The binder covers a stretch of beta sheet and its bordering loops on a glyoxalase from the Bacteroidota/Chlorobiota group, a surface where aromatic side chains sit among polar and charged ones. The structures and binding outcomes discussed here all come from computation, not from measurement.

Target sequence: MKDSKDQTDNVDTTPKVTGIGGIFFYSDNPEETKDWYAKNLGIEVNEWGSASFESRNLNKPDEVNSLQWKPFKKGDEYFAPSKKDFMINYQVQNIEALIIKLKENGVTILDSMATYDFGKFIHILDAEGNKIELWESN

Starting design, a helical minibinder of 73 residues: GSELDKELEEILENDELIDENAEEIFRALLRIAKEVGVDKLIFNWLLLTYRHSDPETKRKIIKALAREIKRAQ

Backbone model:
Amino acid sequence: MKDSKDQTDNVDTTPKVTGIGGIFFYSDNPEETKDWYAKNLGIEVNEWGSASFESRNLNKPDEVNSLQWKPFKKGDEYFAPSKKDFMINYQVQNIEALIIKLKENGVTILDSMATYDFGKFIHILDAEGNKIELWESN
Amino acid sequence: GSELDKELEEILENDELIDENAEEIFRALLRIAKEVGVDKLIFNWLLLTYRHSDPETKRKIIKALAREIKRAQ
Repeated sequence: MKDSKDQTDNVDTTPKVTGIGGIFFYSDNPEETKDWYAKNLGIEVNEWGSASFESRNLNKPDEVNSLQWKPFKKGDEYFAPSKKDFMINYQVQNIEALIIKLKENGVTILDSMATYDFGKFIHILDAEGNKIELWESN
Repeated sequence: GSELDKELEEILENDELIDENAEEIFRALLRIAKEVGVDKLIFNWLLLTYRHSDPETKRKIIKALAREIKRAQ
């Protein structure tokens, strides 16, 4: 049975991933990579070197989600301490409770919560040492 | 307003102000962008890009955000 307020209410506060907000990866030459993807796959990058893939939020139909795609220069330390060439940003809800649960489960938390008007960010390592960025947007 | 326009122009014309106060200015501009209704898609990826940028790129992002706020008024 549907709730009387159909997904427009914040009653579901279960701390969990709700989507993917970013695909970030190292490239030996980000400008050549951007040109290749633009030419061959039609991925249009903005003036800041990233692409945005838009979708409707099924739980909040008046909202547009974006997934950010961006190559980073290999040799930089953006994904440290991960040794992998990529980092995924996961959209989450109730990030404070999620972090409490992750700490209780022994998950490595890499930094302190960074809070901005548009969202909160924190980084963790998964079981194989991949760096993950967790993001709750406002 | 008129006071906001003056502040935005000071930011746009003063690299040293930005470089010395980047985090404070960026946070303030994000708050203002939300209030004046700047397109959500613009600042979702600006925030992510800003966090992973060197100081020169951070300055460029701050200026771009200031310009978007001026346009949204």

Binder helix 2 lies along target Y116, D117 and F118. Helix 3 crosses the sheet, the loop after it reaches target F72 and Y78, and helix 4 rests against target W48. Mutations are always in the binder, and the starting design is the initial running best.

Trial 1 is N44->Y in helix 3, where the asparagine rests on target W135. The prediction marks this as probably a neutral change, so the starting design stays. Tyrosine keeps that contact and also reaches target S137, with no apparent benefit from its larger surface.

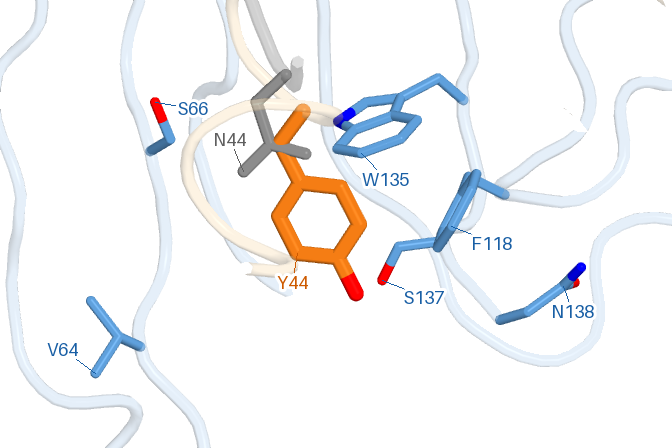
N44->Y near target W135 and S137, with the old side chain gray, the new one orange and target residues blue. Dashes in these pictures mark polar contacts in a single prediction; the text follows the consensus of the predictions, so the two can differ.

Trial 2, E23->D, shortens a helix 2 glutamate that hydrogen bonds to target Y116. With this mutation, the target is expected to find the binder a looser partner, and it is dropped. The variant cannot be placed reliably, so any reason is a guess: aspartate has less reach and is less comfortable in a helix.

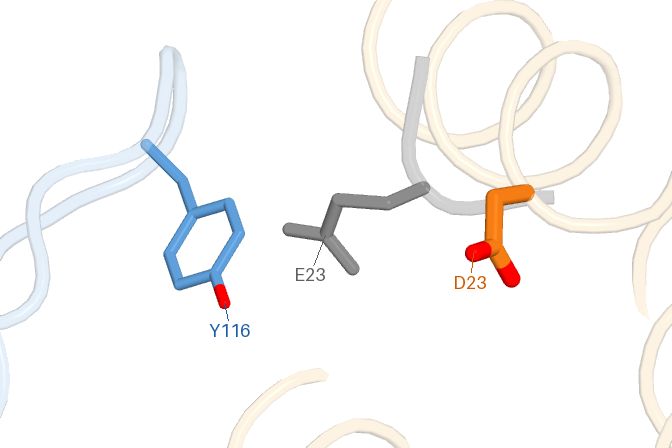
E23->D beside target Y116.

Trial 3 pairs R27->W in helix 2 with F43->V in helix 3. The arginine hydrogen bonds to the backbone of target T115 and lies against target Y116, while the phenylalanine meets target F118. As modelled, the variant seems to bind far less strongly than the running best and is set aside. There is no trustworthy structure to explain why, and the two effects cannot be separated.

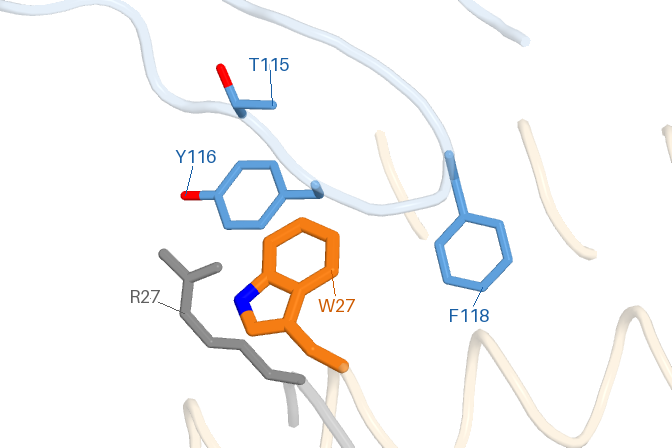
R27->W with target T115, Y116 and F118.

Trial 4 makes H52->G in the loop after helix 3. The histidine contacts target F72 and Y78, and its backbone hydrogen bonds to the latter. The computed call is favorable, and this becomes the running best. Glycine only grazes the target, but binder L48 now reaches target G21, and binder T49 hydrogen bonds to target W48 and touches target S50. A smaller, more flexible loop residue may let helix 3 settle onto the sheet.

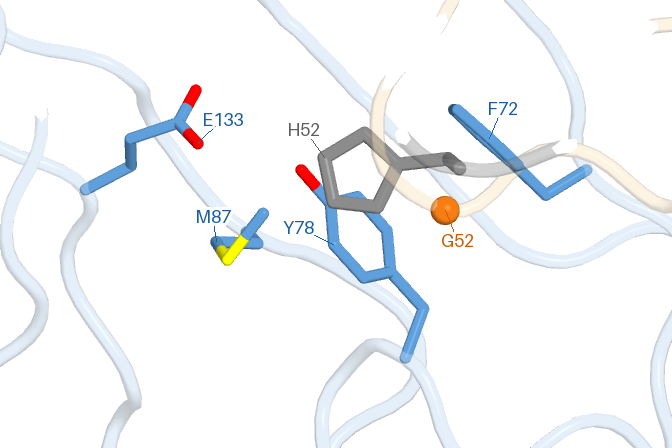
H52->G near target F72 and Y78.

Trial 5 combines L48->Y and A64->L. The helix 3 leucine sits among target G21, Q68, F121 and W135, and the helix 4 alanine faces target W48. The prediction reads as probably a much worse binder, so neither is kept. No dependable binding geometry emerges, though crowding at either enlarged position is plausible.

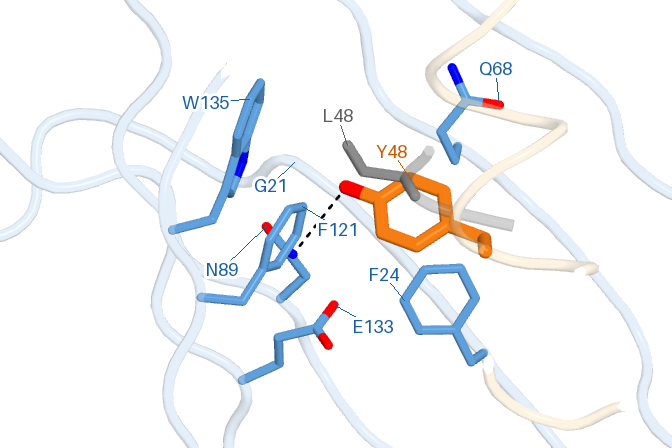
L48->Y among target G21, Q68, F121 and W135.

Trial 6 puts W45->A and L46->M into helix 3. Both original residues touch target W48, and the binder's tryptophan also contacts target Q68 and hydrogen bonds to target S52. The target is predicted to find this variant a tighter partner, and both mutations join G52 in the running best. Methionine holds the contact with target W48, while alanine hardly reaches the surface. The bulky tryptophan may have fitted this partly polar patch poorly, but methionine could also be responsible.

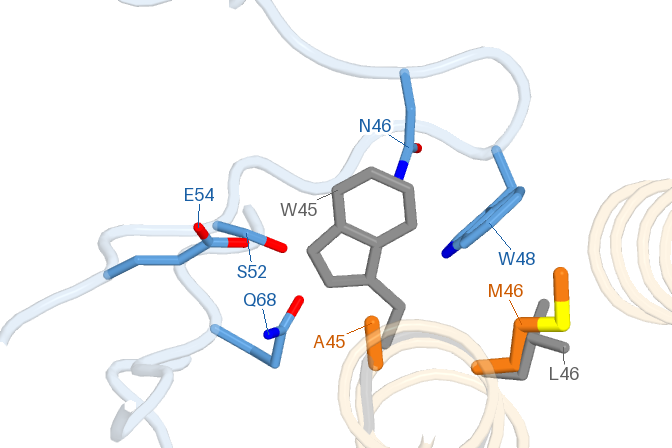
W45->A and L46->M with target W48, S52 and Q68.

Trial 7 brings E23->A and G52->D. At this point the glutamate only brushes target Y116, as the glycine does target F72, D76 and Y78. Modelled binding appears far weaker than that of the running best, which stands. Alanine makes no consistent contact, and aspartate lies against target F72 and Y78 with its charge near target E133. Repulsion between the acids is a reasonable suspect, although this pair does not isolate it.

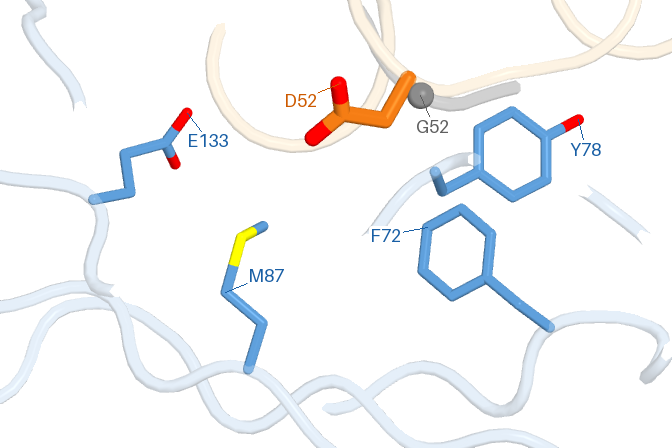
G52->D near target F72, Y78 and E133.

Trial 8 is T49->L in helix 3. The threonine hydrogen bonds to target W48 and touches target S50, Q68 and K70. The predicted effect on binding is unfavorable, so threonine remains. Leucine touches the same residues plus target F24, but cannot make the hydrogen bond. This largely polar spot probably suits a small hydroxyl side chain better than extra hydrocarbon.

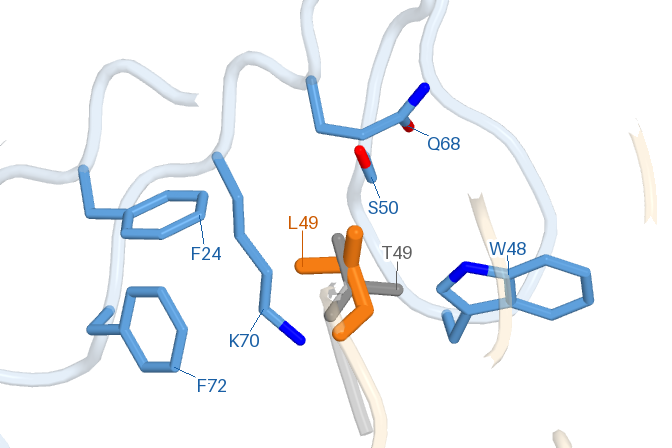
T49->L among target F24, W48, S50, Q68 and K70.

Trial 9 joins R27->I with A45->N. The arginine engages target Y116 and the backbone of target T115, while the alanine skims target W48, S52 and Q68. Computationally this is probably a neutral change, and it is not adopted. Isoleucine keeps the tyrosine contact without the backbone bond, and asparagine hydrogen bonds to target N46, W48, S50, S52 and Q68. Either gain and loss cancel, or neither matters much.

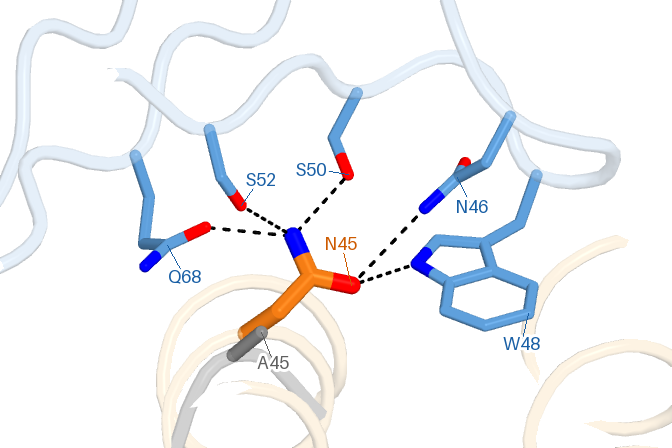
A45->N with target N46, W48, S50, S52 and Q68.

Trial 10 tests L47->V with T57->E. The helix 3 leucine lies against target Y116, F118 and F121, and the helix 4 threonine against target W48. The expected result is an essentially unchanged partner for the target, so the running best holds. Valine no longer reaches target Y116, while glutamate keeps the tryptophan contact and forms a salt bridge with target K70. The charge pair may offset the lost packing.

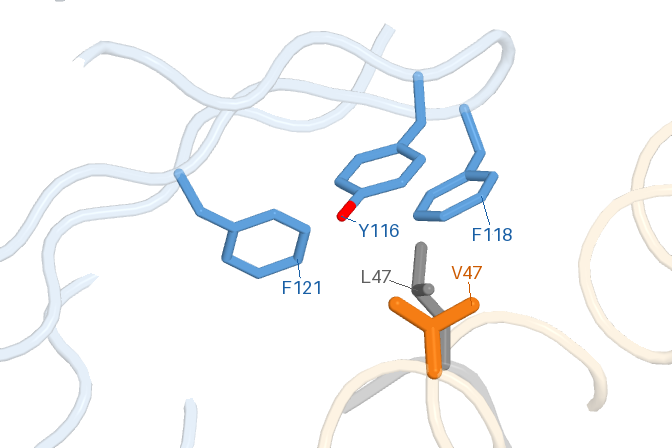
L47->V beside target Y116, F118 and F121.

Trial 11, R31->K, changes a helix 2 arginine that forms a salt bridge with target D117. The modelled variant seems to bind about as strongly as the running best, and arginine stays. Lysine scarcely meets the aspartate, which suggests that this salt bridge contributes little.

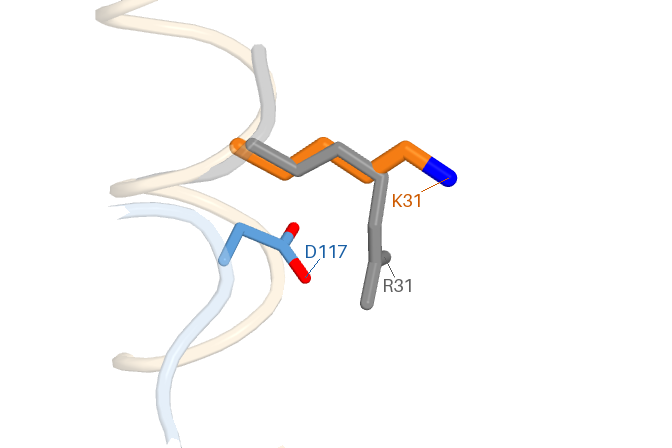
R31->K beside target D117.

Trial 12 is I61->D, at a helix 4 position that leans on target W48. The computed verdict is strongly unfavorable, and isoleucine is retained. Aspartate still touches the tryptophan, but a carboxylate is a poor substitute for hydrocarbon against an aromatic ring and may also unsettle the helix. Elsewhere, binder K40 loses its hydrogen bonds to target S137 and N138, and binder L47 loses contact with target F118.

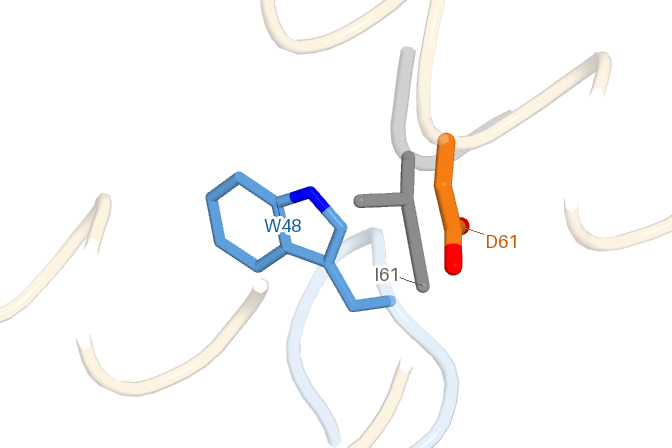
I61->D beside target W48.

Trial 13 makes L41->H where helix 3 touches target V64. The prediction is probably neutral, leaving the running best as it is. Histidine makes only glancing contact with target E54, V64 and S66, so the leucine's packing appears dispensable.

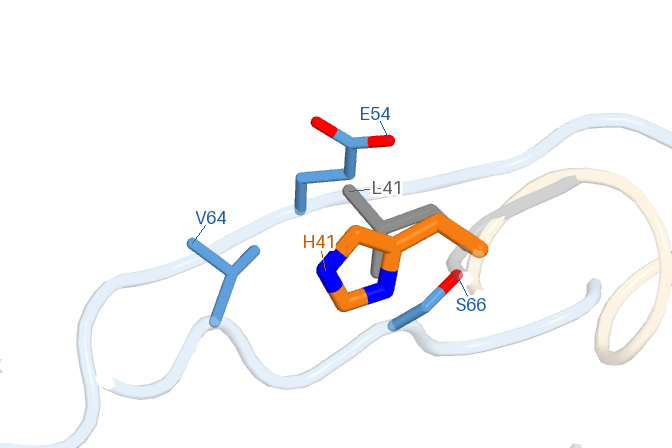
L41->H near target E54, V64 and S66.

Trial 14 combines R31->Y and L48->F. The arginine pairs with target D117, and the leucine contacts target Q68, F121 and W135. Built in together, they are predicted to give the target a looser partner, and both are left behind. Tyrosine hardly engages the aspartate. Phenylalanine keeps the leucine's contacts and adds target G21, but binder N44 comes off target W135 and binder T49 off target Q68. The ring may be nudging helix 3 out of place, though the tyrosine could share the blame.

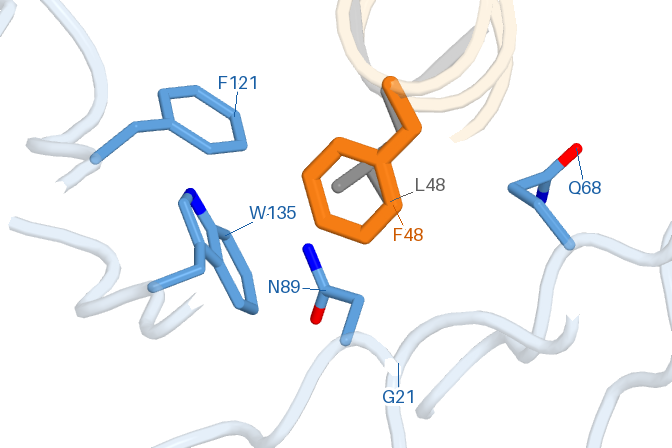
L48->F among target G21, Q68, F121 and W135.

Trial 15 pairs A45->G with R51->K. The alanine has little contact, whereas the loop arginine rests on target Y116 and F121 and forms a salt bridge with target E133. Predicted binding looks about level with the running best, which is kept. Lysine preserves those interactions and adds target Y78, so either long, positive side chain seems to serve. Glycine just brushes target Q68.

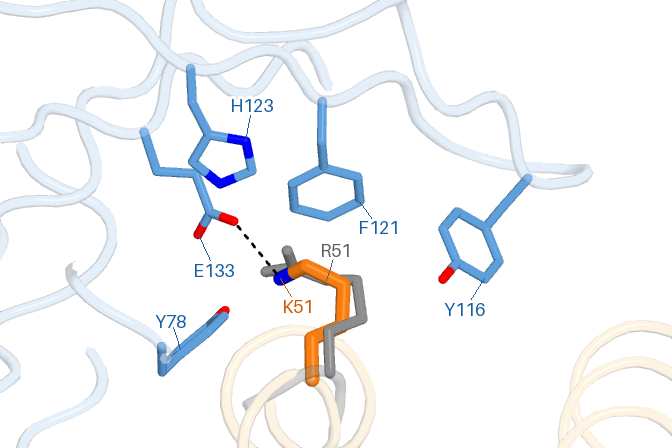
R51->K with target Y78, Y116, F121 and E133.

Trial 16 makes A45->S and L48->I, changing the same lightly engaged alanine and the leucine against target Q68, F121 and W135. The computed call is neutral, and neither goes forward. Serine hydrogen bonds to target Q68, while isoleucine keeps the leucine's contacts and adds target F24. An aliphatic side chain of the same size apparently fits this pocket.

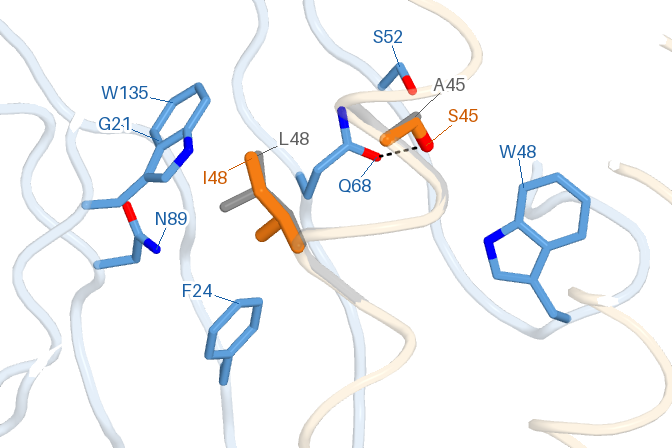
L48->I and A45->S with target F24, Q68 and W135.

Trial 17 introduces L41->V and F43->V, at helix 3 residues touching target V64 and F118 respectively. The prediction is probably a much better binder, and it becomes the running best. Each valine keeps its predecessor's partner. On helix 2, binder A33 now meets target F118, binder K34 meets target D117, and the backbone of binder R31 hydrogen bonds to that aspartate. Less bulk may let helix 2 close in on this target loop, although neither valine can be credited alone. F43->V also appears in trial 3, a reminder that a poor pair does not condemn both members.

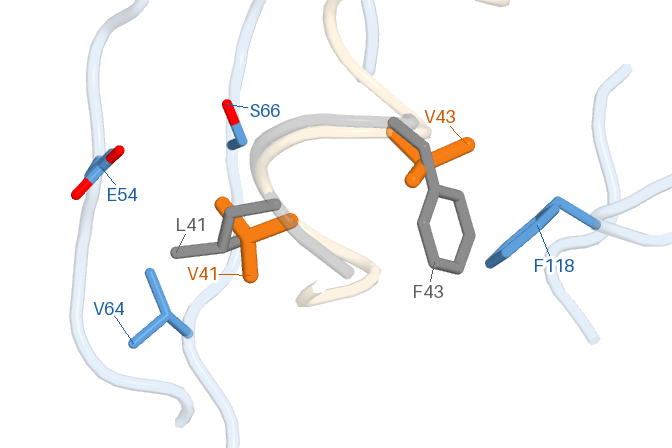
L41->V and F43->V with target V64 and F118.

Trial 18 tests L47->F with G52->P. The leucine contacts target Y116, F118 and F121, and the glycine skims target F72, D76 and Y78. The target is expected to find this a far looser partner, so both are discarded. Phenylalanine additionally reaches target G119 and proline rests on target F72 and Y78, but binder N44 loses its hydrogen bond to target S137 and binder L48 its contact with target G21. Added bulk, a stiffer loop or both may unseat helix 3.

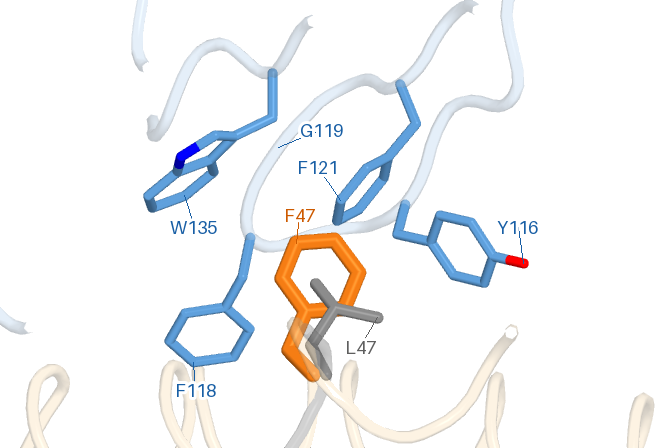
L47->F among target Y116, F118, G119 and F121.

Trial 19 combines K40->Y and L47->I in helix 3. The lysine lies along target F118 and hydrogen bonds to the backbone of target N138, while the leucine sits against target Y116, F118 and F121. In the prediction, the variant seems to bind less strongly than the running best, and it is not kept. Isoleucine retains the aromatic contacts. Tyrosine stays on target F118 but bonds to the backbone of target V64 instead, and binder N44 loses its bond to target S137. Weaker anchoring at the target's C-terminal end may be the cause, through either mutation.

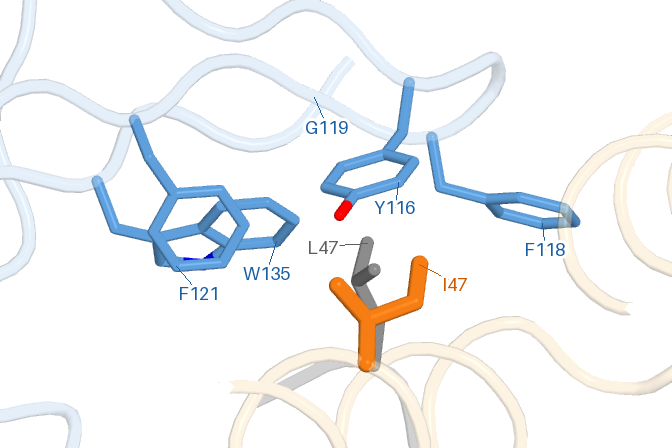
L47->I beside target Y116, F118 and F121.

The best design overall comes from trial 17. It carries L41->V, F43->V, W45->A, L46->M and H52->G, has a confidently modelled interface, and is predicted to bind far better than the start.

Final sequence: GSELDKELEEILENDELIDENAEEIFRALLRIAKEVGVDKVIVNAMLLTYRGSDPETKRKIIKALAREIKRAQ

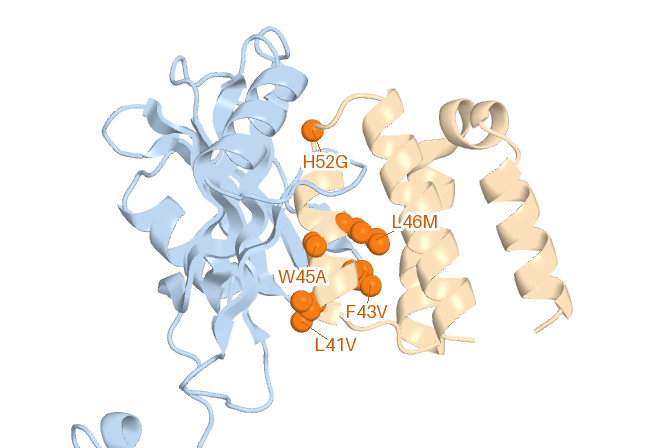
The whole final complex, with the target pale blue, the binder pale orange and side chains that differ from the start as orange spheres.

For this target, the predictions favor moderately sized nonpolar side chains against its aromatic rings. Binder L47 and L48 form the center, covering target Y116, F118, F121 and W135, with valine at 47 and isoleucine at 48 tolerated in the pairs tried. Binder L30, A33 and V43 gather around target F118, and binder M46, I61 and A64 around target W48. Small residues are favored nearby: valines at binder 41 and 43 together, something compact at 45, and glycine at 52.

The favored polar features are threonine at binder 49 for its hydrogen bond to target W48, a positive side chain at binder 51 for target E133, and possibly lysine at binder 40 for the target's C-terminal end. The predictions argue against aspartate at binder 23 or 61 and leucine at 49. With less certainty, because the evidence comes from paired mutations, they also argue against aromatic rings at binder 27, 47 or 48 and against aspartate or proline at 52.